Nanobody design against a Pseudomonadota DNA-binding domain

The starting design is a 121-residue nanobody that sits against a helix and neighbouring loops of a DNA-binding domain-containing protein from Pseudomonadota. All structures and binding effects described here are computed, not measured.

Target sequence: MVEIEPAVADLAPTADQLTPYDEARLRLYLRLLDAEAEGADWREVARIVLKRDPAREPGRSRLCWSTHLSRARWIAGRCFGEAISPGTRKSRRK

Starting nanobody: QVQLQESGGGLVQAGGSLRLSCAASGRIPDDVIFGWFRQAPGKEREFVAAIDGGGRLANYADSVKGRFTISRDNAKNTVYLQMNSLKPEDTAVYYCAALDYPGDDTPADYWGQGTQVTVSS

Computed backbone of the complex, before any changes:
Amino acid sequence: MVEIEPAVADLAPTADQLTPYDEARLRLYLRLLDAEAEGADWREVARIVLKRDPAREPGRSRLCWSTHLSRARWIAGRCFGEAISPGTRKSRRK
Amino acid sequence: QVQLQESGGGLVQAGGSLRLSCAASGRIPDDVIFGWFRQAPGKEREFVAAIDGGGRLANYADSVKGRFTISRDNAKNTVYLQMNSLKPEDTAVYYCAALDYPGDDTPADYWGQGTQVTVSS
């Protein structure tokens, strides 16, 4: 697959509605929530999911992980109450 | 590069308020992110709040949303953390950070020495 996802920003959005940034990264949000549910170490999650380097930039990596995880939780609560299935909801139509 | 000096920490009773300040000096990159992090004893340093260099976007950890406000005074190169409705679990050393992109020979993160916040019940 060609990498078509835009870069992950340092700060996730805080808007009260789903943004285009969010819609392009729904799979990323699901991966963050899955990793949290498994108790994964945040450094490994930042490195693997967010493509950050916690050894070189620990502050930016922690920031990126924290804000995107918080955003993922908000999206899940808005879209499915307590359940999470953000997936490819809007992109499934081709 | 960037030097950071925190102030405003102290002892406060639960429900109280404190305002932390972080004075930034030196060469401040245009797109630097300023952040507040905290570290309680025996725990890893965790994100609290961040604001972009233009002061337009702020983000908060879930545990402090609605209680803490980050702001920036561009004229003074100073970042603030207003902490309201403080809880004992907010007790930590609070660090100001200036978060830039990594260069070949320069660190990406600049940190202050920290200021202790202690919230008693």
């Amino acid at each position: 697959m060609v990498e078509i996802e835009p870069a992950v920003a340092d700060l996730a959005p805080t808007a009260d509605q789903l943004t285009p940034y969010d819609e392009a990264r729904l799979r990323l949000y699901l991966r963050l929530l899955d990793a949290e549910a498994e108790g994964a170490d945040w450094r490994e999650v930042a490195r693997i999911v967010l493509k950050r380097d916690p050894a070189r930039e620990p502050g930016r990596s922690r920031l990126c992980w924290s804000t995107h995880l918080s955003r993922a939780r908000w999206i899940a609560g808005r879209c499915f109450g307590e359940a999470i299935s953000p997936g490819t909801r809007k992109s499934r139509r081709k | 590069q960037v030097q950071l000096q925190e102030s405003g920490g102290g002892l406060v009773q639960a429900g109280g308020s404190l305002r932390l300040s972080c004075a930034a000096s030196g060469r401040i990159p245009d797109d630097v992110i300023f952040g507040w992090f905290r570290q309680a004893p025996g725990k890893e340093r965790e994100f609290v709040a961040a604001i972009d260099g233009g002061g337009r976007l702020a983000n908060y950890a879930d545990s402090v949303k609605g209680r803490f406000t980050i702001s920036r005074d561009n004229a003074k190169n100073t970042v603030y953390l207003q902490m309201n409705s403080l809880k004992p679990e907010d007790t930590a050393v609070y660090y100001c950070a200036a978060l830039d992109y990594p260069g070949d020979d320069t660190p990406a993160d600049y940190w202050g020495q920290g200021t202790q916040v202690t919230v008693s019940s």

Numbering runs sequentially along each chain, not by an antibody scheme. The nanobody's framework does much of the work: Phe37 and Phe47 lie along target Arg62, Leu63, Ser66 and Thr67, while Glu44 and Asp62 form salt bridges with target Arg43 and Arg73. CDR3 covers the target stretch from Arg56 to Arg60, and CDR1 and CDR2 reach the loop from Asp10 to Thr14. Each mutant is compared with the baseline, the best design up to that point.

The first mutant changes Pro102 to Ser and Asp109 to Glu in CDR3, and it ranks far worse. In the starting design, Pro102 rests on target Arg56 and Glu57, while Asp109 touches target Pro58 and hydrogen bonds to the backbone of Gly59. The mutant has no reliable pose. Losing the proline could loosen the loop, but the effects of the two changes cannot be separated.

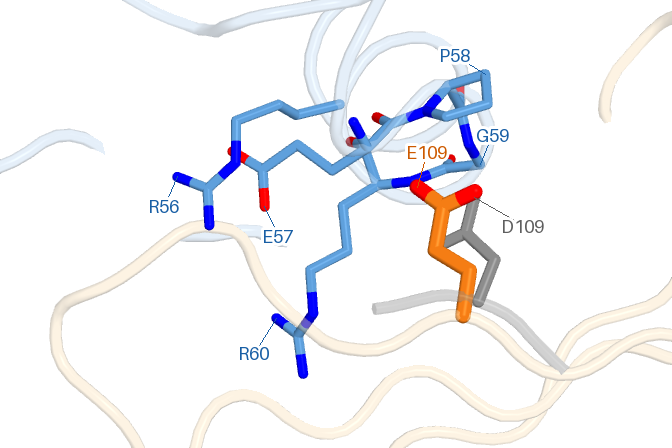
Asp109 to Glu, overlaid on the baseline pose near target Arg56 to Arg60, with the old side chain gray, the new one orange and target residues blue. In every panel, a dashed line is a polar contact in that particular model; a bond that most other predictions lack is treated as absent in the text.

Changing Ala58 to Thr in CDR2 is expected to enhance affinity. Both side chains only graze target Thr14, so the contacts do not explain the gain. This mutant becomes the baseline.

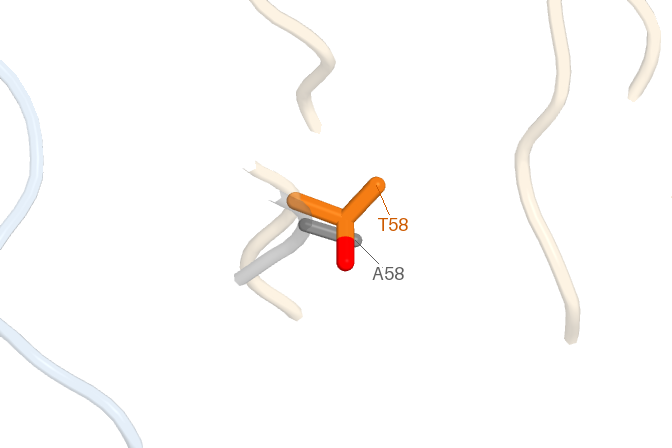
Ala58 to Thr, with no target residue near enough to be drawn.

With Ala108 to Asp in CDR3, predicted affinity is far lower. The alanine sits just within reach of target Glu57, and the mutant cannot be placed with confidence. A carboxylate here may be repelled by that glutamate. Ala108 stays.

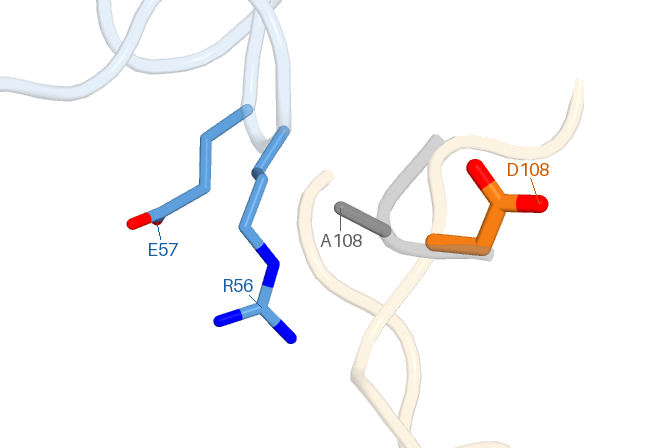
Ala108 to Asp, overlaid on the baseline pose near target Arg56 and Glu57.

Asp109 to Lys is predicted to be very harmful. The aspartate hydrogen bonds to the backbone of target Gly59, whereas the lysine mutant finds no convincing pose. Lysine might seem a good match for nearby target Glu57, but it cannot accept a hydrogen bond from a backbone amide, which is probably this position's job. The baseline is unchanged.

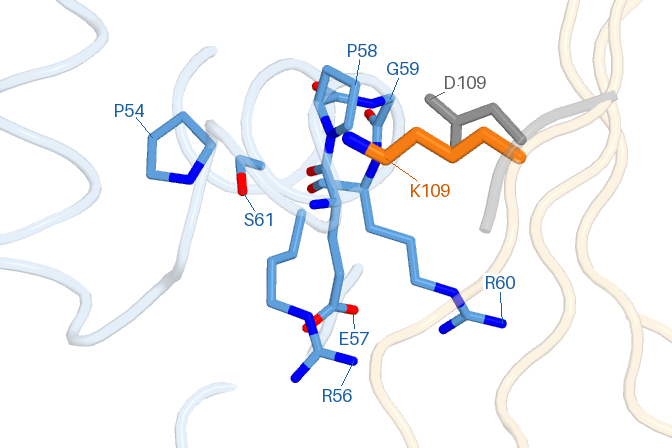
Asp109 to Lys, overlaid on the baseline pose near target Pro54 and Arg56 to Ser61.

Combining Ala50 to Ser with Asn59 to Ala in CDR2 makes the nanobody much less likely to bind, by the model. Ala50 lies against target Leu63, and Asn59 hydrogen bonds to the backbone of target Ala12 while touching Thr14 and Thr67. The mutant's placement is uncertain. It puts a hydroxyl beside a nonpolar residue and removes a hydrogen-bonding amide, and either could be responsible. Neither change is kept.

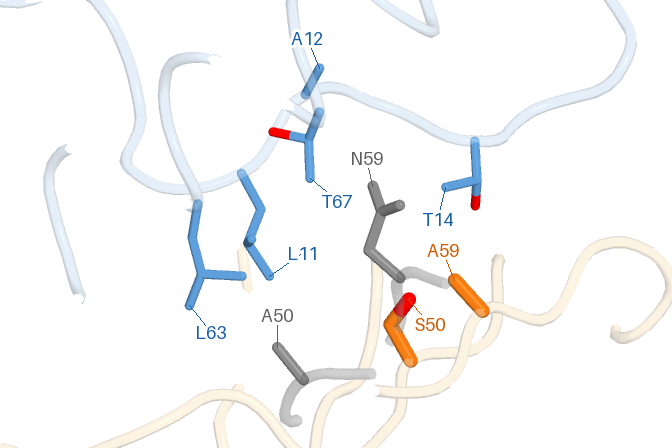
Ala50 to Ser and Asn59 to Ala, with target Leu11, Ala12, Thr14, Leu63 and Thr67.

Leu99 to Tyr in CDR3 ranks far worse. The leucine nestles against target Gly59, Arg60 and Leu63, and its backbone hydrogen bonds to Arg60. No dependable pose emerges with tyrosine, whose polar tip may be a poor fit for this largely nonpolar contact. The baseline retains leucine.

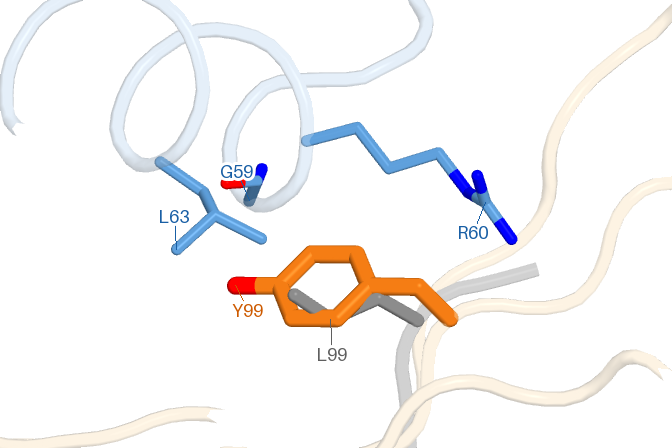
Leu99 to Tyr, overlaid on the baseline pose near target Gly59, Arg60 and Leu63.

Leu99 to Phe together with Asp100 to Pro is predicted to be helpful. Phenylalanine covers the same target residues as leucine, and proline preserves the backbone hydrogen bond from position 100 to target Arg60. Ile33 in CDR1 also gains contact with target Leu11. The ring may fill the space better, and proline may stiffen CDR3, but neither change is tested alone. Both enter the baseline.

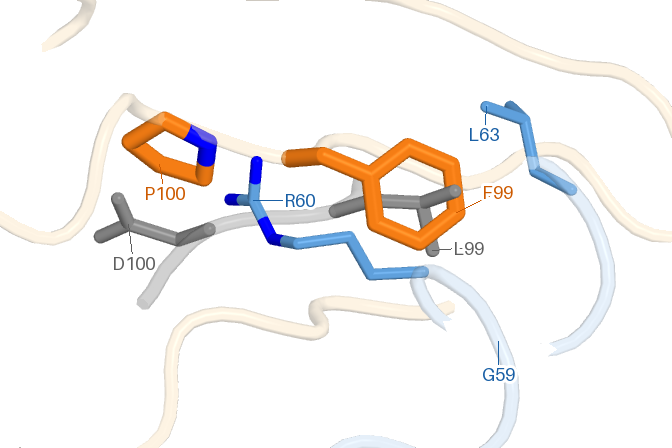
Leu99 to Phe and Asp100 to Pro, with target Gly59, Arg60 and Leu63.

Thr106 to Asn in CDR3 leaves predicted affinity about the same. Threonine has no consistent contact with the target, and asparagine merely brushes target Arg56, as might be expected at the rim of an interface. The change is not carried forward.

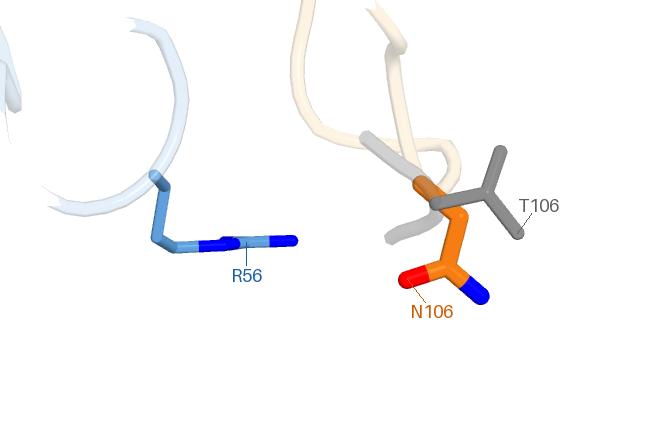
Thr106 to Asn, with target Arg56.

Asp109 to Ser is expected to reduce affinity sharply. In the current baseline, the aspartate lies against target Glu57 and Gly59 and hydrogen bonds to the backbone of both Gly59 and Arg60. Serine removes the like-charge pairing with Glu57, yet the mutant has no reliable pose. Its short, neutral side chain is probably a poor substitute for the carboxylate, and it is dropped.

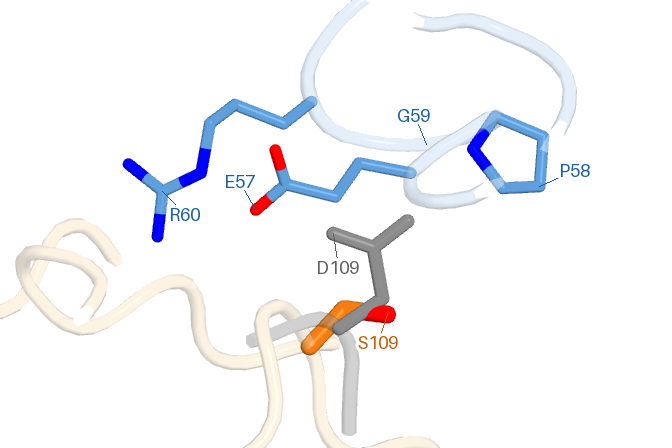
Asp109 to Ser, overlaid on the baseline pose near target Glu57 to Arg60.

Asp109 to Glu, this time alone, ranks better. Glutamate keeps the packing and the hydrogen bonds to the backbone of target Gly59 and Arg60, and its charge is no longer close to target Glu57. The nanobody's Ala108 now rests on Glu57 and hydrogen bonds through its backbone to Arg60. The extra methylene seems to give the carboxylate a more comfortable position. This casts suspicion on Pro102 to Ser in the first mutant, although the surrounding sequence has since changed too. Glu109 joins the baseline.

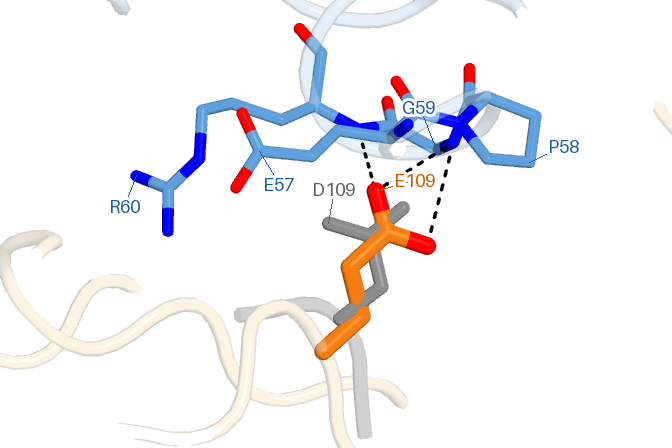
Asp109 to Glu, with target Glu57 to Arg60.

Predicted affinity is lower for Asn59 to Leu. Leucine touches target Leu11, Ala12, Thr14 and Thr67, but cannot make the asparagine's hydrogen bond to the Ala12 backbone. The nanobody's Ala50 also loses its contact with target Leu11. Broader packing apparently does not make up for these losses, and Asn59 stays.

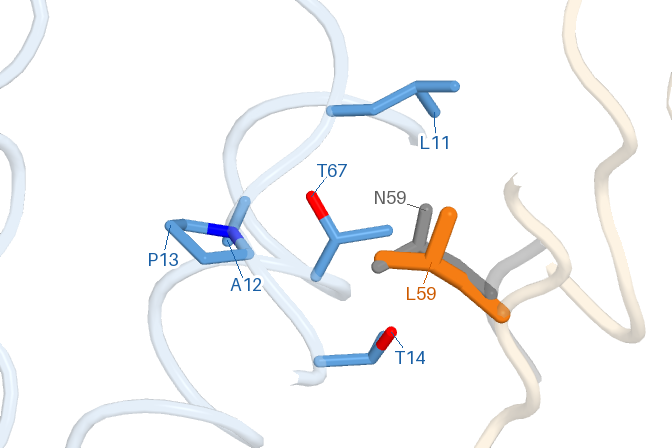
Asn59 to Leu, with target Leu11 to Thr14 and Thr67.

The Glu109 to Phe mutant is far less likely to bind, by the model. A bulky ring replaces the carboxylate that holds the backbone of target Gly59 and Arg60, and no convincing pose results. As with lysine and serine, losing the acidic group is the likely cause. Glutamate is retained.

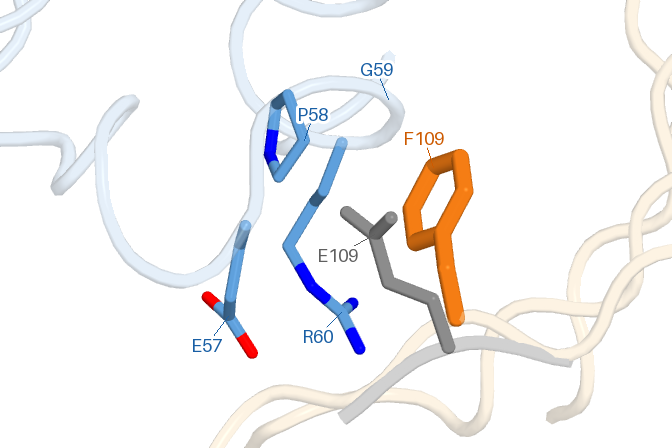
Glu109 to Phe, overlaid on the baseline pose near target Glu57 to Arg60.

Leu57 to Ser in CDR2, paired with Ala108 to Ser in CDR3, is predicted to be very harmful. The nanobody's Leu57 lies on target Leu11 and Thr14, whereas serine only skims Leu11. Ser108 loses the alanine's contacts with target Glu57 and Arg60. The whole nanobody shifts: its Asp31 and Ile33 meet target Arg60 and its Asn59 meets Thr14, but Ile33 leaves target Leu11, and Phe37 leaves target Gly59 and Arg62. Either change could drive the shift, and both are discarded.

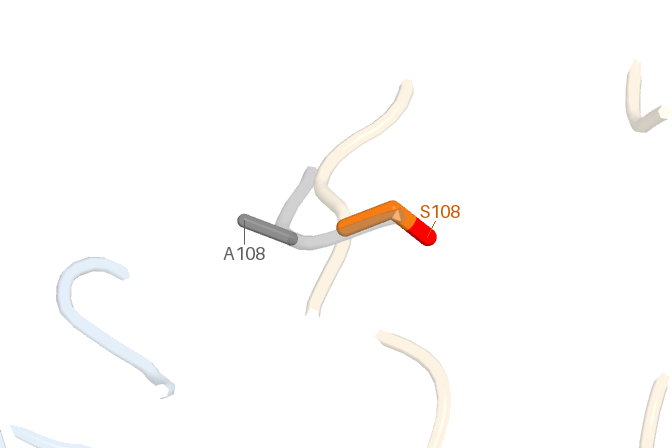
Ala108 to Ser, with the baseline nanobody overlaid on the mutant's pose and no target residue near enough to be drawn.

Asn59 to Gln with Pro100 to Trp ranks far worse. In the baseline, these positions hydrogen bond to target Ala12 and Arg60, respectively, but the mutant cannot be placed with confidence. Glutamine may be too long for the asparagine's site, or tryptophan may disturb the shape of CDR3. The pair does not reveal which, and the baseline stands.

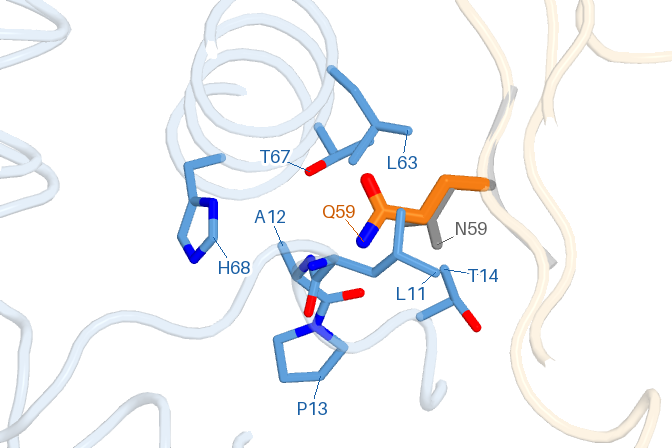
Asn59 to Gln, overlaid on the baseline pose near target Leu11 to Thr14, Leu63, Thr67 and His68.

Phe99 to Tyr is expected to reduce affinity greatly. Tyrosine still contacts target Gly59, Arg60 and Leu63, though the nanobody's Pro102 loses its contact with Arg60. Only a hydroxyl has been added, so together with the earlier tyrosine mutant this suggests that the site resists that extra polarity or length. Phe99 stays.

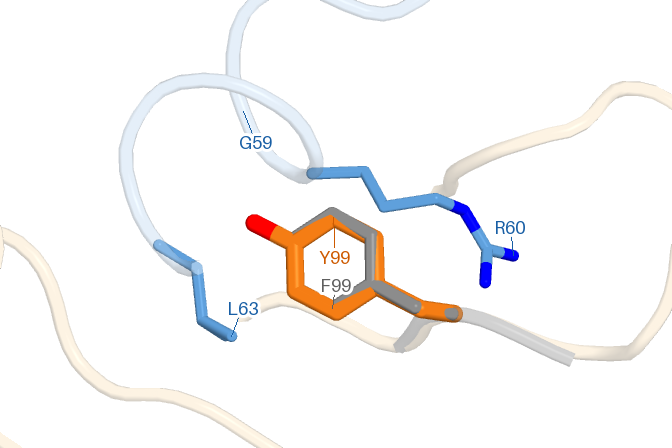
Phe99 to Tyr, with target Gly59, Arg60 and Leu63.

With Ala50 to Arg, predicted affinity is far lower. The alanine tucks against target Leu11, and the arginine mutant has no dependable pose. A long, charged side chain probably cannot fit this close, nonpolar spot, and the change is not kept.

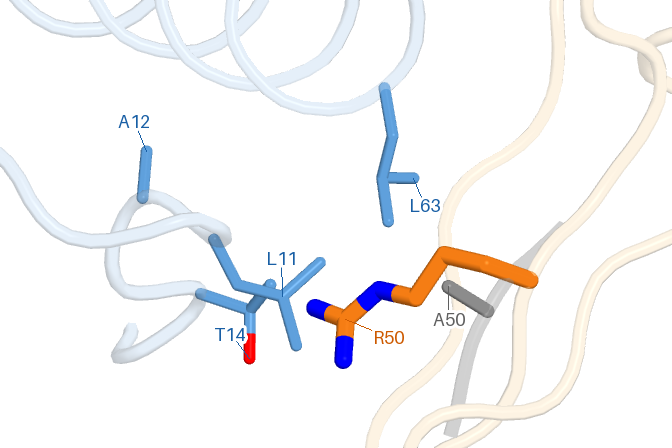
Ala50 to Arg, overlaid on the baseline pose near target Leu11, Ala12, Thr14 and Leu63.

The best design overall carries Ala58 to Thr, Leu99 to Phe, Asp100 to Pro and Asp109 to Glu. It ranks far better than the starting design, and its interface is predicted with confidence.

Final nanobody: QVQLQESGGGLVQAGGSLRLSCAASGRIPDDVIFGWFRQAPGKEREFVAAIDGGGRLTNYADSVKGRFTISRDNAKNTVYLQMNSLKPEDTAVYYCAAFPYPGDDTPAEYWGQGTQVTVSS

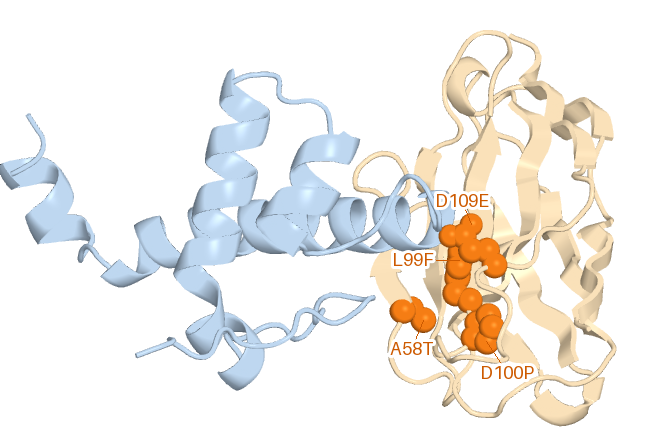
The final complex, with the target pale blue, the nanobody pale orange and side chains that differ from the start as orange spheres.

The predictions favor a binder that grips the target around Gly59 and Arg60. In CDR3, this means an acidic side chain at 109, preferably glutamate, to meet the target backbone, and a nonpolar one at 99 to cover target Leu63. Phe99 does well in combination with Pro100, and Ala108 and Pro102 complete this contact. At the target's Leu11 loop, the favored CDR2 has a small nonpolar residue at 50, leucine at 57 and asparagine at 59 for the Ala12 backbone, plus threonine at 58 for reasons that remain unclear. Ile33 in CDR1 and framework residues Phe37 and Phe47 add hydrophobic packing, while the nanobody's Glu44, Asp62 and Lys65 supply salt bridges or hydrogen bonds, though none of these is tested by mutation.

The predictions argue against tyrosine at nanobody position 99, aspartate at 108, lysine, serine or phenylalanine at 109, arginine at 50 and leucine at 59. More generally, they disfavor trading a hydrogen bond to the target's backbone for extra nonpolar contact.